The starting design is an antibody Fv that sits against a largely helical surface of its target, a Doc-like protein.

Target sequence: MITLEYICKINKKMIERYGGAGIGIRNKNLAISIIDGINQEVFGRVMYPTVEEKISHIVVGIIQGHIFIDANKRTGLATLLILCDKYNIDVNYDKENLAIEIALNKINESDLSNMLKKWNKK

Starting design: VH: QVQLVQSGAEVKKPGASVKVSCKASGYTFKTSFLNWVRQAPGQGLEWMGWILPNGGIANYAQKVQGRVTMTADTSTSTAYMDLRSLRSDDTAVYYCARDQQVDDRFLMDVWGQGTTVTVSS VL: DIVMTQTPLSLSVTPGQPASISCKSSQSLLNIFGNNVLYWYLQKPGQPPQLLIYKASERFSGVPDRFSGSGSGTDFTLKISRVEAEDVGIYYCMQDLQYPDTFGQGTKVEIK

A model of the two together, with the target as the first chain:
């Protein structure tokens, strides 16, 4: 689906500050756990069986997990838009407000997954 | 086929503004980062900034911060670079260049033909 | 900003002979994944730049195998095993490790 290295490059592009050499990841173990976790099974249960659930886990993990030093909301939004385009999901929402509402937990992981399923053209 | 086609050459006086366009075709414009890079006569390449067209998210090089605005119209697949308060050292060829989103890589693989901007008193 | 320094600034090469271009960065270009975030571009006369090498050593699609990149950390080299007439132009290294992206000054390669 997507690698942590690719998300880190998205984060770099989202940083507005000059000379942000401190750079990318604030919590490497959490970041790895989020990305590797999309294929996780717990006692025979697939935890994120759909593309929408996998996307939601990654995006909410970026924004609410604060895995980067800076630009977590912008990175999460950009990641969402890139993945949705890849999987033919047309985000039908005010994009700035979506990232903010995820950050405030007004839209949680389950909510975003359901929204993505409704927007999926399949 | 992936293509970036830029607007034509411009001649401007100091203090004026210029707006260069870059029309994209053959790829997913709205979710591909687009860079602007310039090259003064006989000089090397200078990165100016990026835009992500979907959402209008942009970052600018510090040397041009405050004088440049990068925008995009996703309905026409066209990006714009607006440079204000022109000086003679803004004389350059201005390129747009897309980042390729293949696998996990960002590569400036396709460049526009360039737009010559001449600033002369 | 990461400063990229190329040497030499100009090369005159007999056709069929090798060429070598050095690029040094002011700090390591290794990211936390062990990849060198270093690119090589060629700008042929009258053309926009074209990508040759990414990750310091990976040839971009369609780039002839006479082009090879090497190096790690702060020291990088582009080699052309046998220079052809179509290889004339200005070669740039670029880093994409940290904002802002920066280019070397360029190395002009000419046929003697």
């Amino acid at each position: 689906m997507i690698t942590l290295e690719y998300i880190c490059k998205i984060n770099k592009k989202m940083i507005e500050r000059y000379g942000g050499a401190g750079i990318g990841i604030r919590n490497k173990n959490l970041a790895i756990s989020i990305i590797d976790g999309i294929n996780q099974e717990v006692f025979g249960r697939v935890m994120y069986p759909t593309v929408e659930e996998k996307i939601s886990h990654i995006v909410v993990g970026i924004i609410q997990g604060h895995i980067f030093i800076d630009a977590n909301k912008r990175t999460g939004l950009a990641t969402l838009l890139i993945l949705c385009d890849k999987y033919n999901i047309d985000v039908n929402y005010d994009k700035e407000n979506l990232a903010i509402e995820i950050a405030l937990n007004k839209i949680n992981e389950s909510d975003l997954s359901n929204m993505l399923k409704k927007w999926n053209k399949k | 086929q992936v293509q970036l086609v830029q607007s034509g050459a411009e001649v401007k006086k100091p203090g004026a503004s210029v707006k260069v366009s870059c029309k994209a075709s053959g790829y997913t414009f709205k979710t591909s980062f687009l860079n602007w890079v310039r090259q003064a006569p006989g000089q090397g390449l200078e990165w100016m900034g990026w835009i992500l067209p979907n959402g209008g998210i942009a970052n600018y090089a510090q040397k041009v911060q405050g004088r440049v605005t990068m925008t995009a119209d996703t309905s026409t697949s066209t990006a714009y670079m607006d440079l204000r308060s022109l000086r003679s050292d803004d004389t350059a060829v201005y390129y747009c260049a897309r980042d390729q989103q293949v696998d996990d890589r960002f590569l400036m693989d396709v460049w526009g033909q360039g737009t010559t901007v001449t600033v002369s008193s | 900003d990461i400063v990229m320094t190329q040497t030499p600034l100009s090369l005159s090469v007999t056709p069929g002979q090798p060429a070598s271009i050095s690029c040094k960065s002011s700090q390591s270009l290794l990211n936390i994944f062990g990849n060198n975030v270093l690119y090589w571009y060629l700008q042929k006369p009258g053309q926009p730049p074209q990508l040759l090498i990414y990750k310091a050593s990976e040839r971009f699609s369609g780039v002839p195998d006479r082009f090879s990149g090497s190096g790690s950390g702060t020291d990088f080299t582009l080699k052309i095993s046998r220079v052809e007439a179509e290889d004339v132009g200005i070669y740039y290294c670029m880093q994409d490790l940290q904002y802002p992206d920066t280019f070397g000054q360029g190395t002009k390669v000419e046929i003697k």

All structures and binding effects here are model predictions, so experiments might show otherwise. Residues are numbered sequentially along each chain, and the antibody's are marked VH or VL.

Acidic side chains meet a row of target lysines: VH D99 pairs with K13, VL D96 with K9 and K12, and VL D101 with K12. VH F33, W50 and F106 surround target K13, while CDR-L1 lies against target L4, E5, C8 and I25.

## Design 1: VH F33D

VH F33, in CDR-H1, rests against target K13 and M14. As a result of F33D, predicted affinity is lost. The variant cannot be placed reliably, but aspartate probably lacks the nonpolar surface to cover the methionine and the lysine's carbon chain.

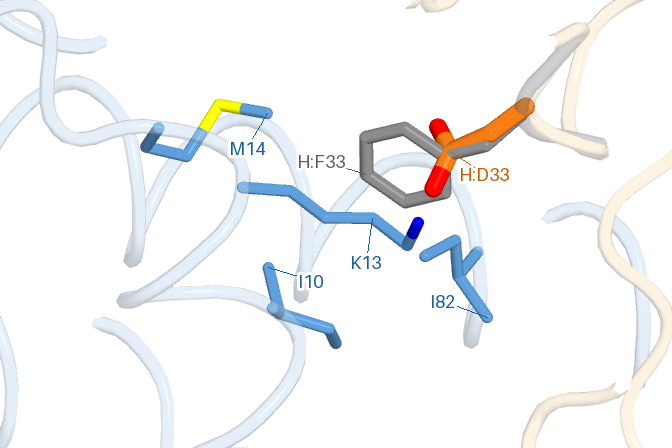
VH F33D laid onto the earlier pose, with the old side chain gray, the new one orange, and target residues including K13 and M14 blue. In every panel, a dashed line is a polar contact in that particular model; the text follows the consensus of the predictions, so the two can differ.

## Design 2: VL Y99S

VL Y99, in CDR-L3, leans on target Y18. The sequence containing Y99S is predicted to bind more loosely than the start. Its contacts are uncertain, though serine is probably too small to replace the packing between two tyrosines.

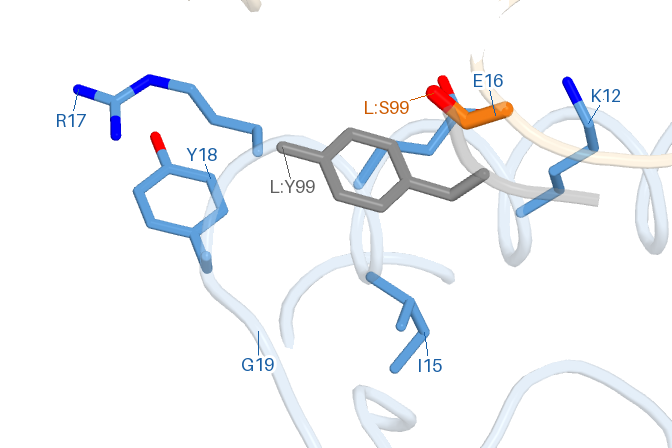
VL Y99S beside target K12 and the loop from I15 to G19.

## Design 3: VH T31Y and N59V

VH T31 touches target I82 and hydrogen-bonds to D85. VH N59 bonds to the target backbone at K13 and I15 and touches E16. Together, T31Y and N59V appear to impair predicted binding. No dependable structure emerges. Lost hydrogen bonds could be responsible, but neither mutation can be singled out.

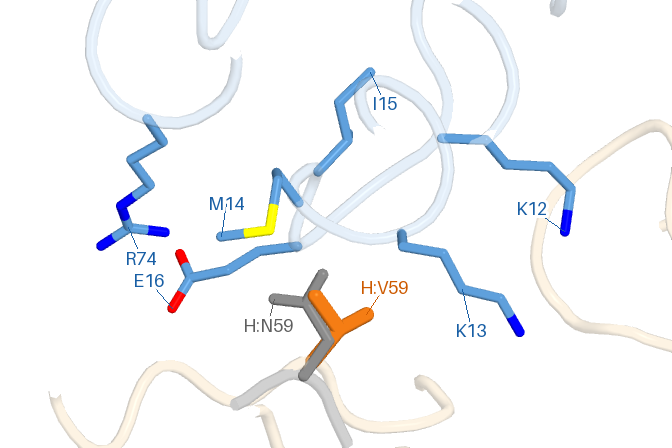
VH N59V near target K13, I15 and E16.

## Design 4: VH W50K and N59V, VL F33N

Here VH N59V accompanies changes to VH W50, which lies against target K13, and VL F33, which covers target L4, E5 and C8. Judged against the best design so far, still the start, the trio confers diminished binding in the model. The pose is unresolved. One plausible cost is placing a positive charge beside target K13.

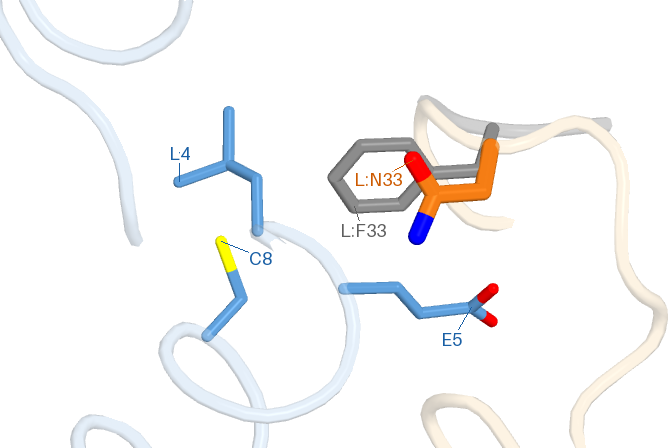
VL F33N laid onto the earlier pose, beside target L4, E5 and C8.

## Design 5: VH F33Q

Glutamine replaces the VH ring that contacts target K13 and M14. As a result of F33Q, computed affinity falls. The new contacts are unclear, but since neutral and acidic replacements both lose ground, the likely problem is the missing ring.

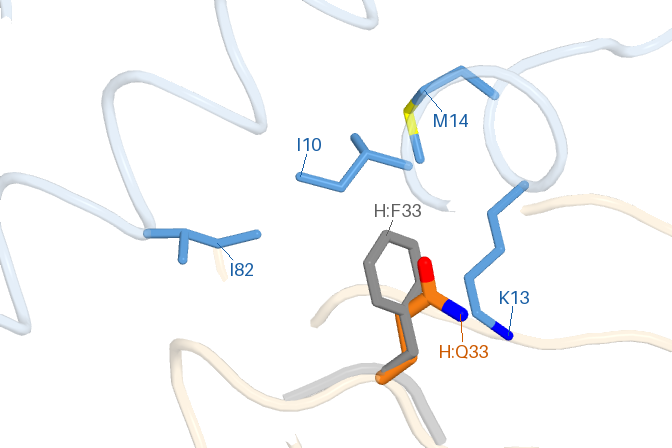
VH F33Q laid onto the earlier pose, among target I10, K13, M14 and I82.

## Design 6: VH N59R and D104N, VL I32E

VH N59 bonds to the target backbone, VH D104 touches target Y6 close to the acidic E5, and VL I32 meets target I25. The sequence containing N59R, D104N and I32E is expected to bind less tightly than the start. Without a trustworthy pose the cause stays open, although glutamate seems a poor partner for the nonpolar target I25.

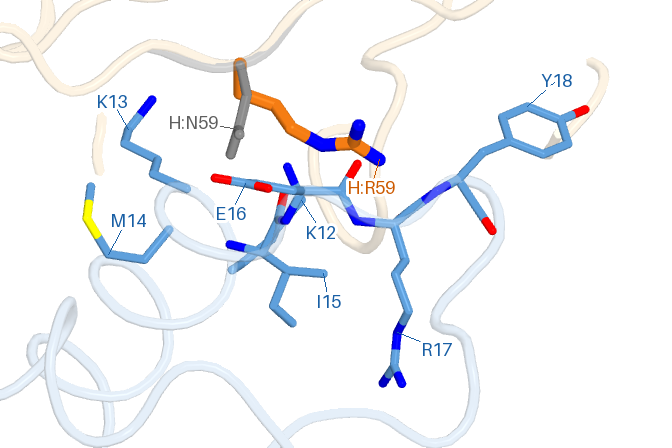
VH N59R laid onto the earlier pose, alongside target residues K12 to Y18.

## Design 7: VH T31Y and R105G, VL P100Y

VH T31 contacts target I82 and D85, VH R105 grazes target Y6 and K9, and VL P100 rests on target Y18. In the model, T31Y, R105G and P100Y together probably impair binding, so the start is kept. No clear structure explains this, though two added rings could crowd the interface.

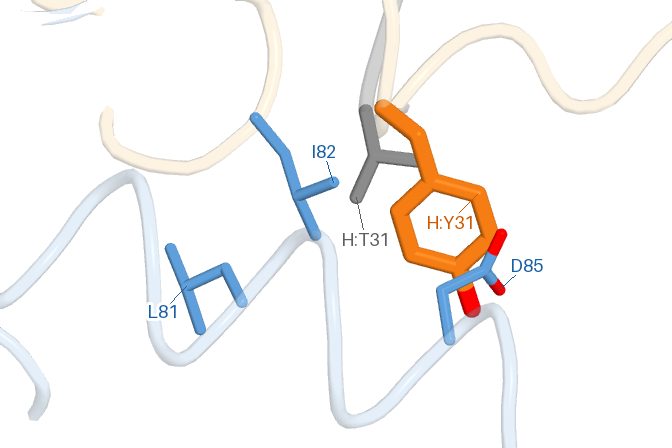
VH T31Y laid onto the earlier pose, near target L81, I82 and D85.

## Design 8: VH A58D, VL F33V

VH A58 only brushes target R74, while VL F33 covers target L4, E5 and C8. Judged against the best design so far, A58D with F33V confers weaker predicted binding. The placement is uncertain. Valine offers neither the ring's reach nor a hydrogen-bonding group, which may matter, but the new aspartate could also contribute.

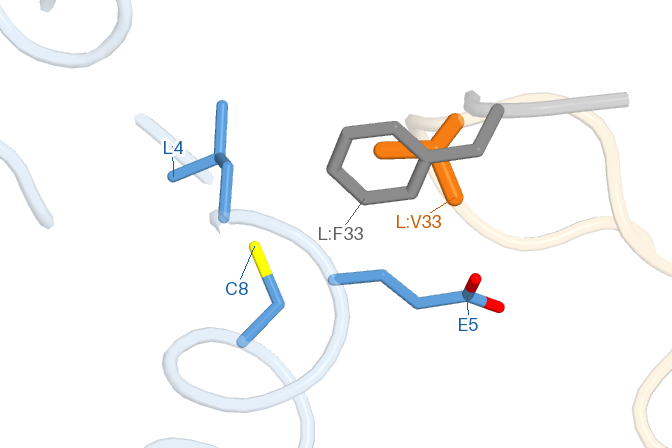
VL F33V facing target L4, E5 and C8.

## Design 9: VH G55L, VL V37D

VH G55, in CDR-H2, makes no lasting target contact, and VL V37, in CDR-L1, just reaches target K9. As a result of G55L and V37D, a great deal of predicted affinity is gained, and both are carried forward.

VH L55 nestles against target L77, A78, L81 and K95. VL D37 forms a salt bridge with target K9, despite lying near the like-charged E5. VL D96 gives up its salt bridge to target K12 and gains a backbone hydrogen bond to K9, while VH I57 reaches target R74. Covering a mostly hydrophobic patch and pairing a lysine are both plausible benefits, and their shares cannot be separated.

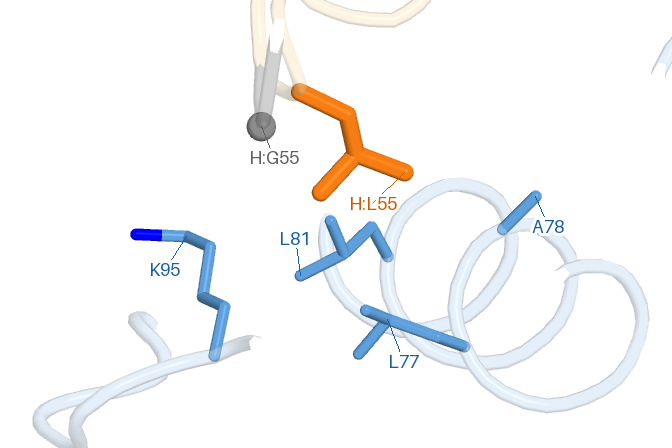
VH G55L with target L77, A78, L81 and K95.

## Design 10: VH N54G

VH N54, next to the new leucine, only skims target L81 and K95. The sequence containing N54G is predicted to bind more tightly than design 9 and becomes the best design so far. Glycine makes equally little contact, but VH L52 now meets target A78 and VH N59 meets target E16. Its flexible backbone may let CDR-H2 settle more comfortably.

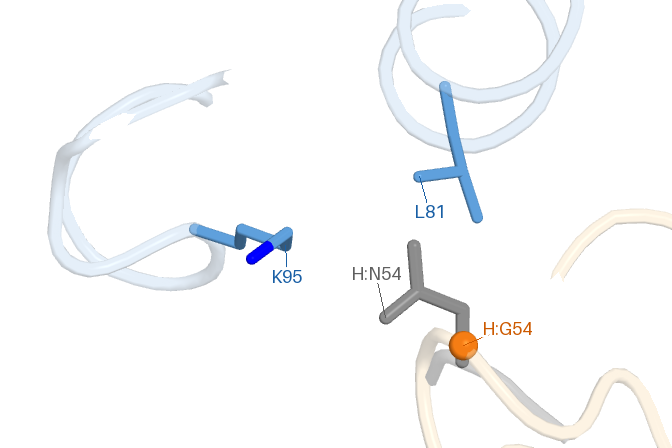
VH N54G near target L81 and K95.

## Design 11: VH F33R and W50E

Both VH rings flank target K13, with F33 also touching target M14 and W50 bonding to the lysine's backbone. F33R with W50E appears to impair modelled binding severely, and design 10 stands. The complex has no reliable pose. As in the other changes at these positions, polar groups seem unable to replace aromatic packing, even when one is an acid offered to a lysine.

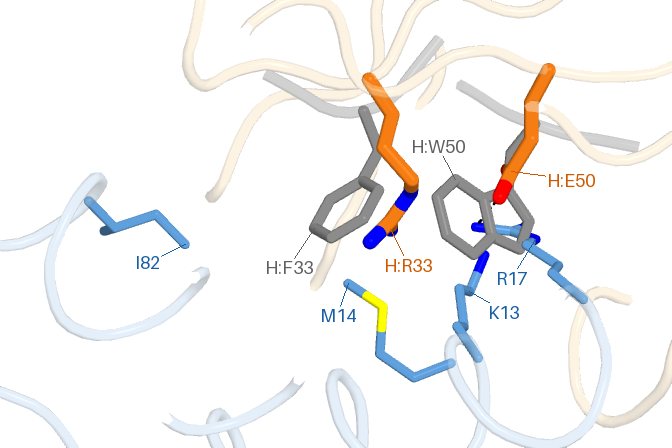
VH F33R and W50E with target K13, M14, R17 and I82.

## Design 12: VH D104K

VH D104, in CDR-H3, lies against target E5, acid beside acid. Judged against the best design so far, D104K confers greatly diminished predicted binding and is dropped.

The lysine touches target T3 and forms no salt bridge with E5. Some contacts appear elsewhere, but VH W50 loses its hydrogen bond to target K13, VH L52 leaves target A78, and VH L55 leaves target K95. Reversing the charge may disturb the fit well beyond this one position.

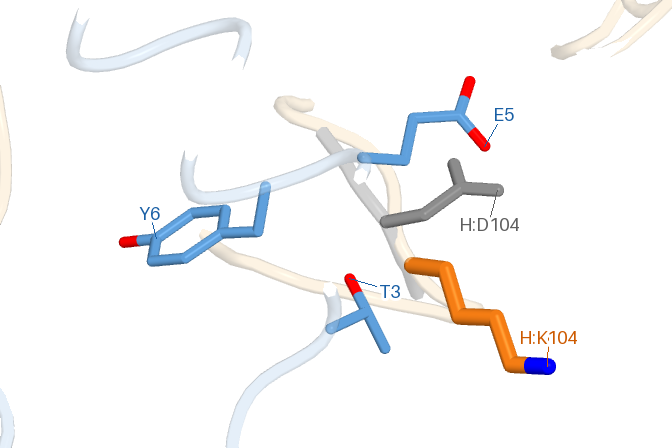
VH D104K with target T3, E5 and Y6.

## Design 13: VH T28S and N59F, VL F33N

VH T28 touches target D85, VH N59 bonds to the backbone of target I15 and touches E16, and VL F33 covers target L4, E5 and C8. As a result of T28S, N59F and F33N, predicted affinity is gained over design 10, and all three are kept.

VH S28 hydrogen-bonds to target D85, and VH F59 lies against target E16 and Y18. VL N33 stays against target L4 and E5 and adds a hydrogen bond to E5. VL Q98 also engages target G19 and G20, though a few contacts elsewhere disappear.

The new bonds and ring packing probably outweigh those losses, but no single mutation can take the credit. VL F33N was also in design 4, so a losing combination need not rule out each of its members.

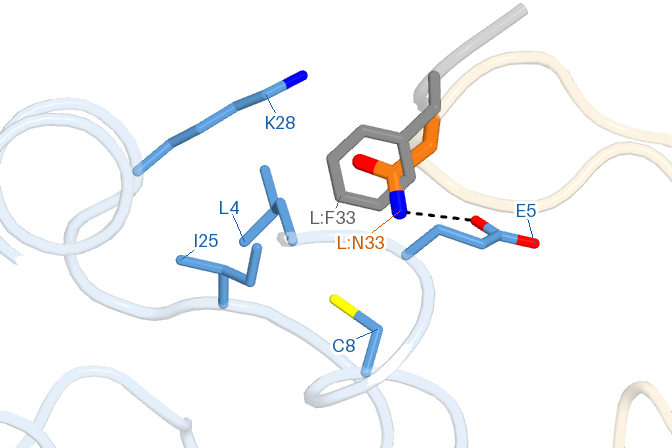
VL F33N with target L4, E5, C8, I25 and K28.

## Design 14: VL I32L, D96E and L97N

VL I32 contacts target C8 and I25. VL D96 pairs with target K9 and makes a backbone hydrogen bond to K12, and VL L97 grazes target K12 and I23. The sequence containing I32L, D96E and L97N is predicted to bind far more loosely than design 13 and is set aside.

VL E96 bridges both lysines and VL L32 gains a backbone hydrogen bond to target K28. However, the leucine misses target C8, and VL Q98 loses its bond to target G20. These contacts do not explain so large a drop.

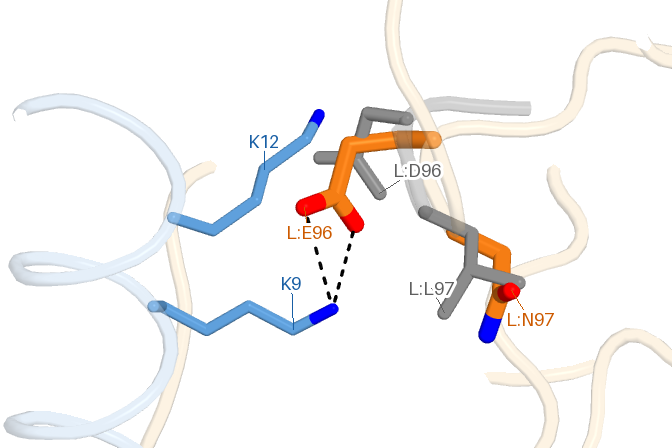
VL D96E and L97N beside target K9 and K12.

## Design 15: VH D104F

VH D104 still sits against target E5 and shares a backbone-to-backbone hydrogen bond with target Y6. D104F appears to impair computed binding greatly and is not kept. Its contacts cannot be assigned with confidence. Since lysine also fares badly, as does the combination containing asparagine, aspartate may support a loop shape that suits this site.

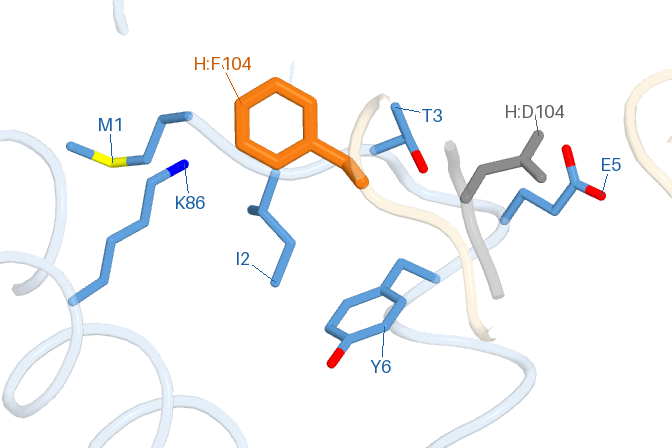
VH D104F near target T3, E5, Y6 and K86.

## The best design

Design 13 is the best overall and is predicted to bind far more tightly than the start. It carries VH T28S, N54G, G55L and N59F, with VL F33N and V37D.

Final sequence: VH: QVQLVQSGAEVKKPGASVKVSCKASGYSFKTSFLNWVRQAPGQGLEWMGWILPGLGIAFYAQKVQGRVTMTADTSTSTAYMDLRSLRSDDTAVYYCARDQQVDDRFLMDVWGQGTTVTVSS VL: DIVMTQTPLSLSVTPGQPASISCKSSQSLLNINGNNDLYWYLQKPGQPPQLLIYKASERFSGVPDRFSGSGSGTDFTLKISRVEAEDVGIYYCMQDLQYPDTFGQGTKVEIK

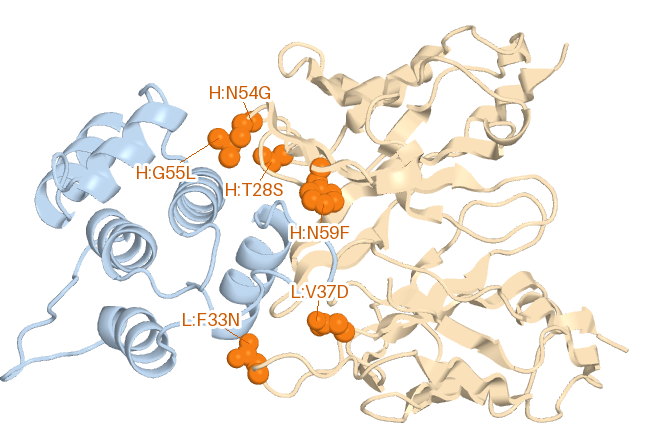
The final complex, with the target pale blue, the antibody pale orange, and side chains that differ from the start as orange spheres.

## What this target wants

The predictions favor aromatic packing combined with acids that meet the target's lysines. VH F33, W50 and F106 enclose target K13, and VL Y99 and VH F59 meet target Y18. VH D99 and VL D37, D96 and D101 supply the salt bridges to target K9, K12 and K13.

Around that core, they favor a hydrophobic side chain at VH 55 for the patch at target L77, A78 and L81, with glycine at VH 54. Small hydrogen-bonding residues suit the target's acids: VH S28 and T31 for D85, and VL N31, N33 and N35 for E5. Of the retained mutations, only VH N54G is assessed alone, so the others are best supported in their original groups.

The predictions argue against polar replacements for VH F33, VH W50 or VL Y99, and against changing VL I32, D96 and L97 together as in design 14. They also favor keeping VH D104, however unpromising its closeness to target E5 looks.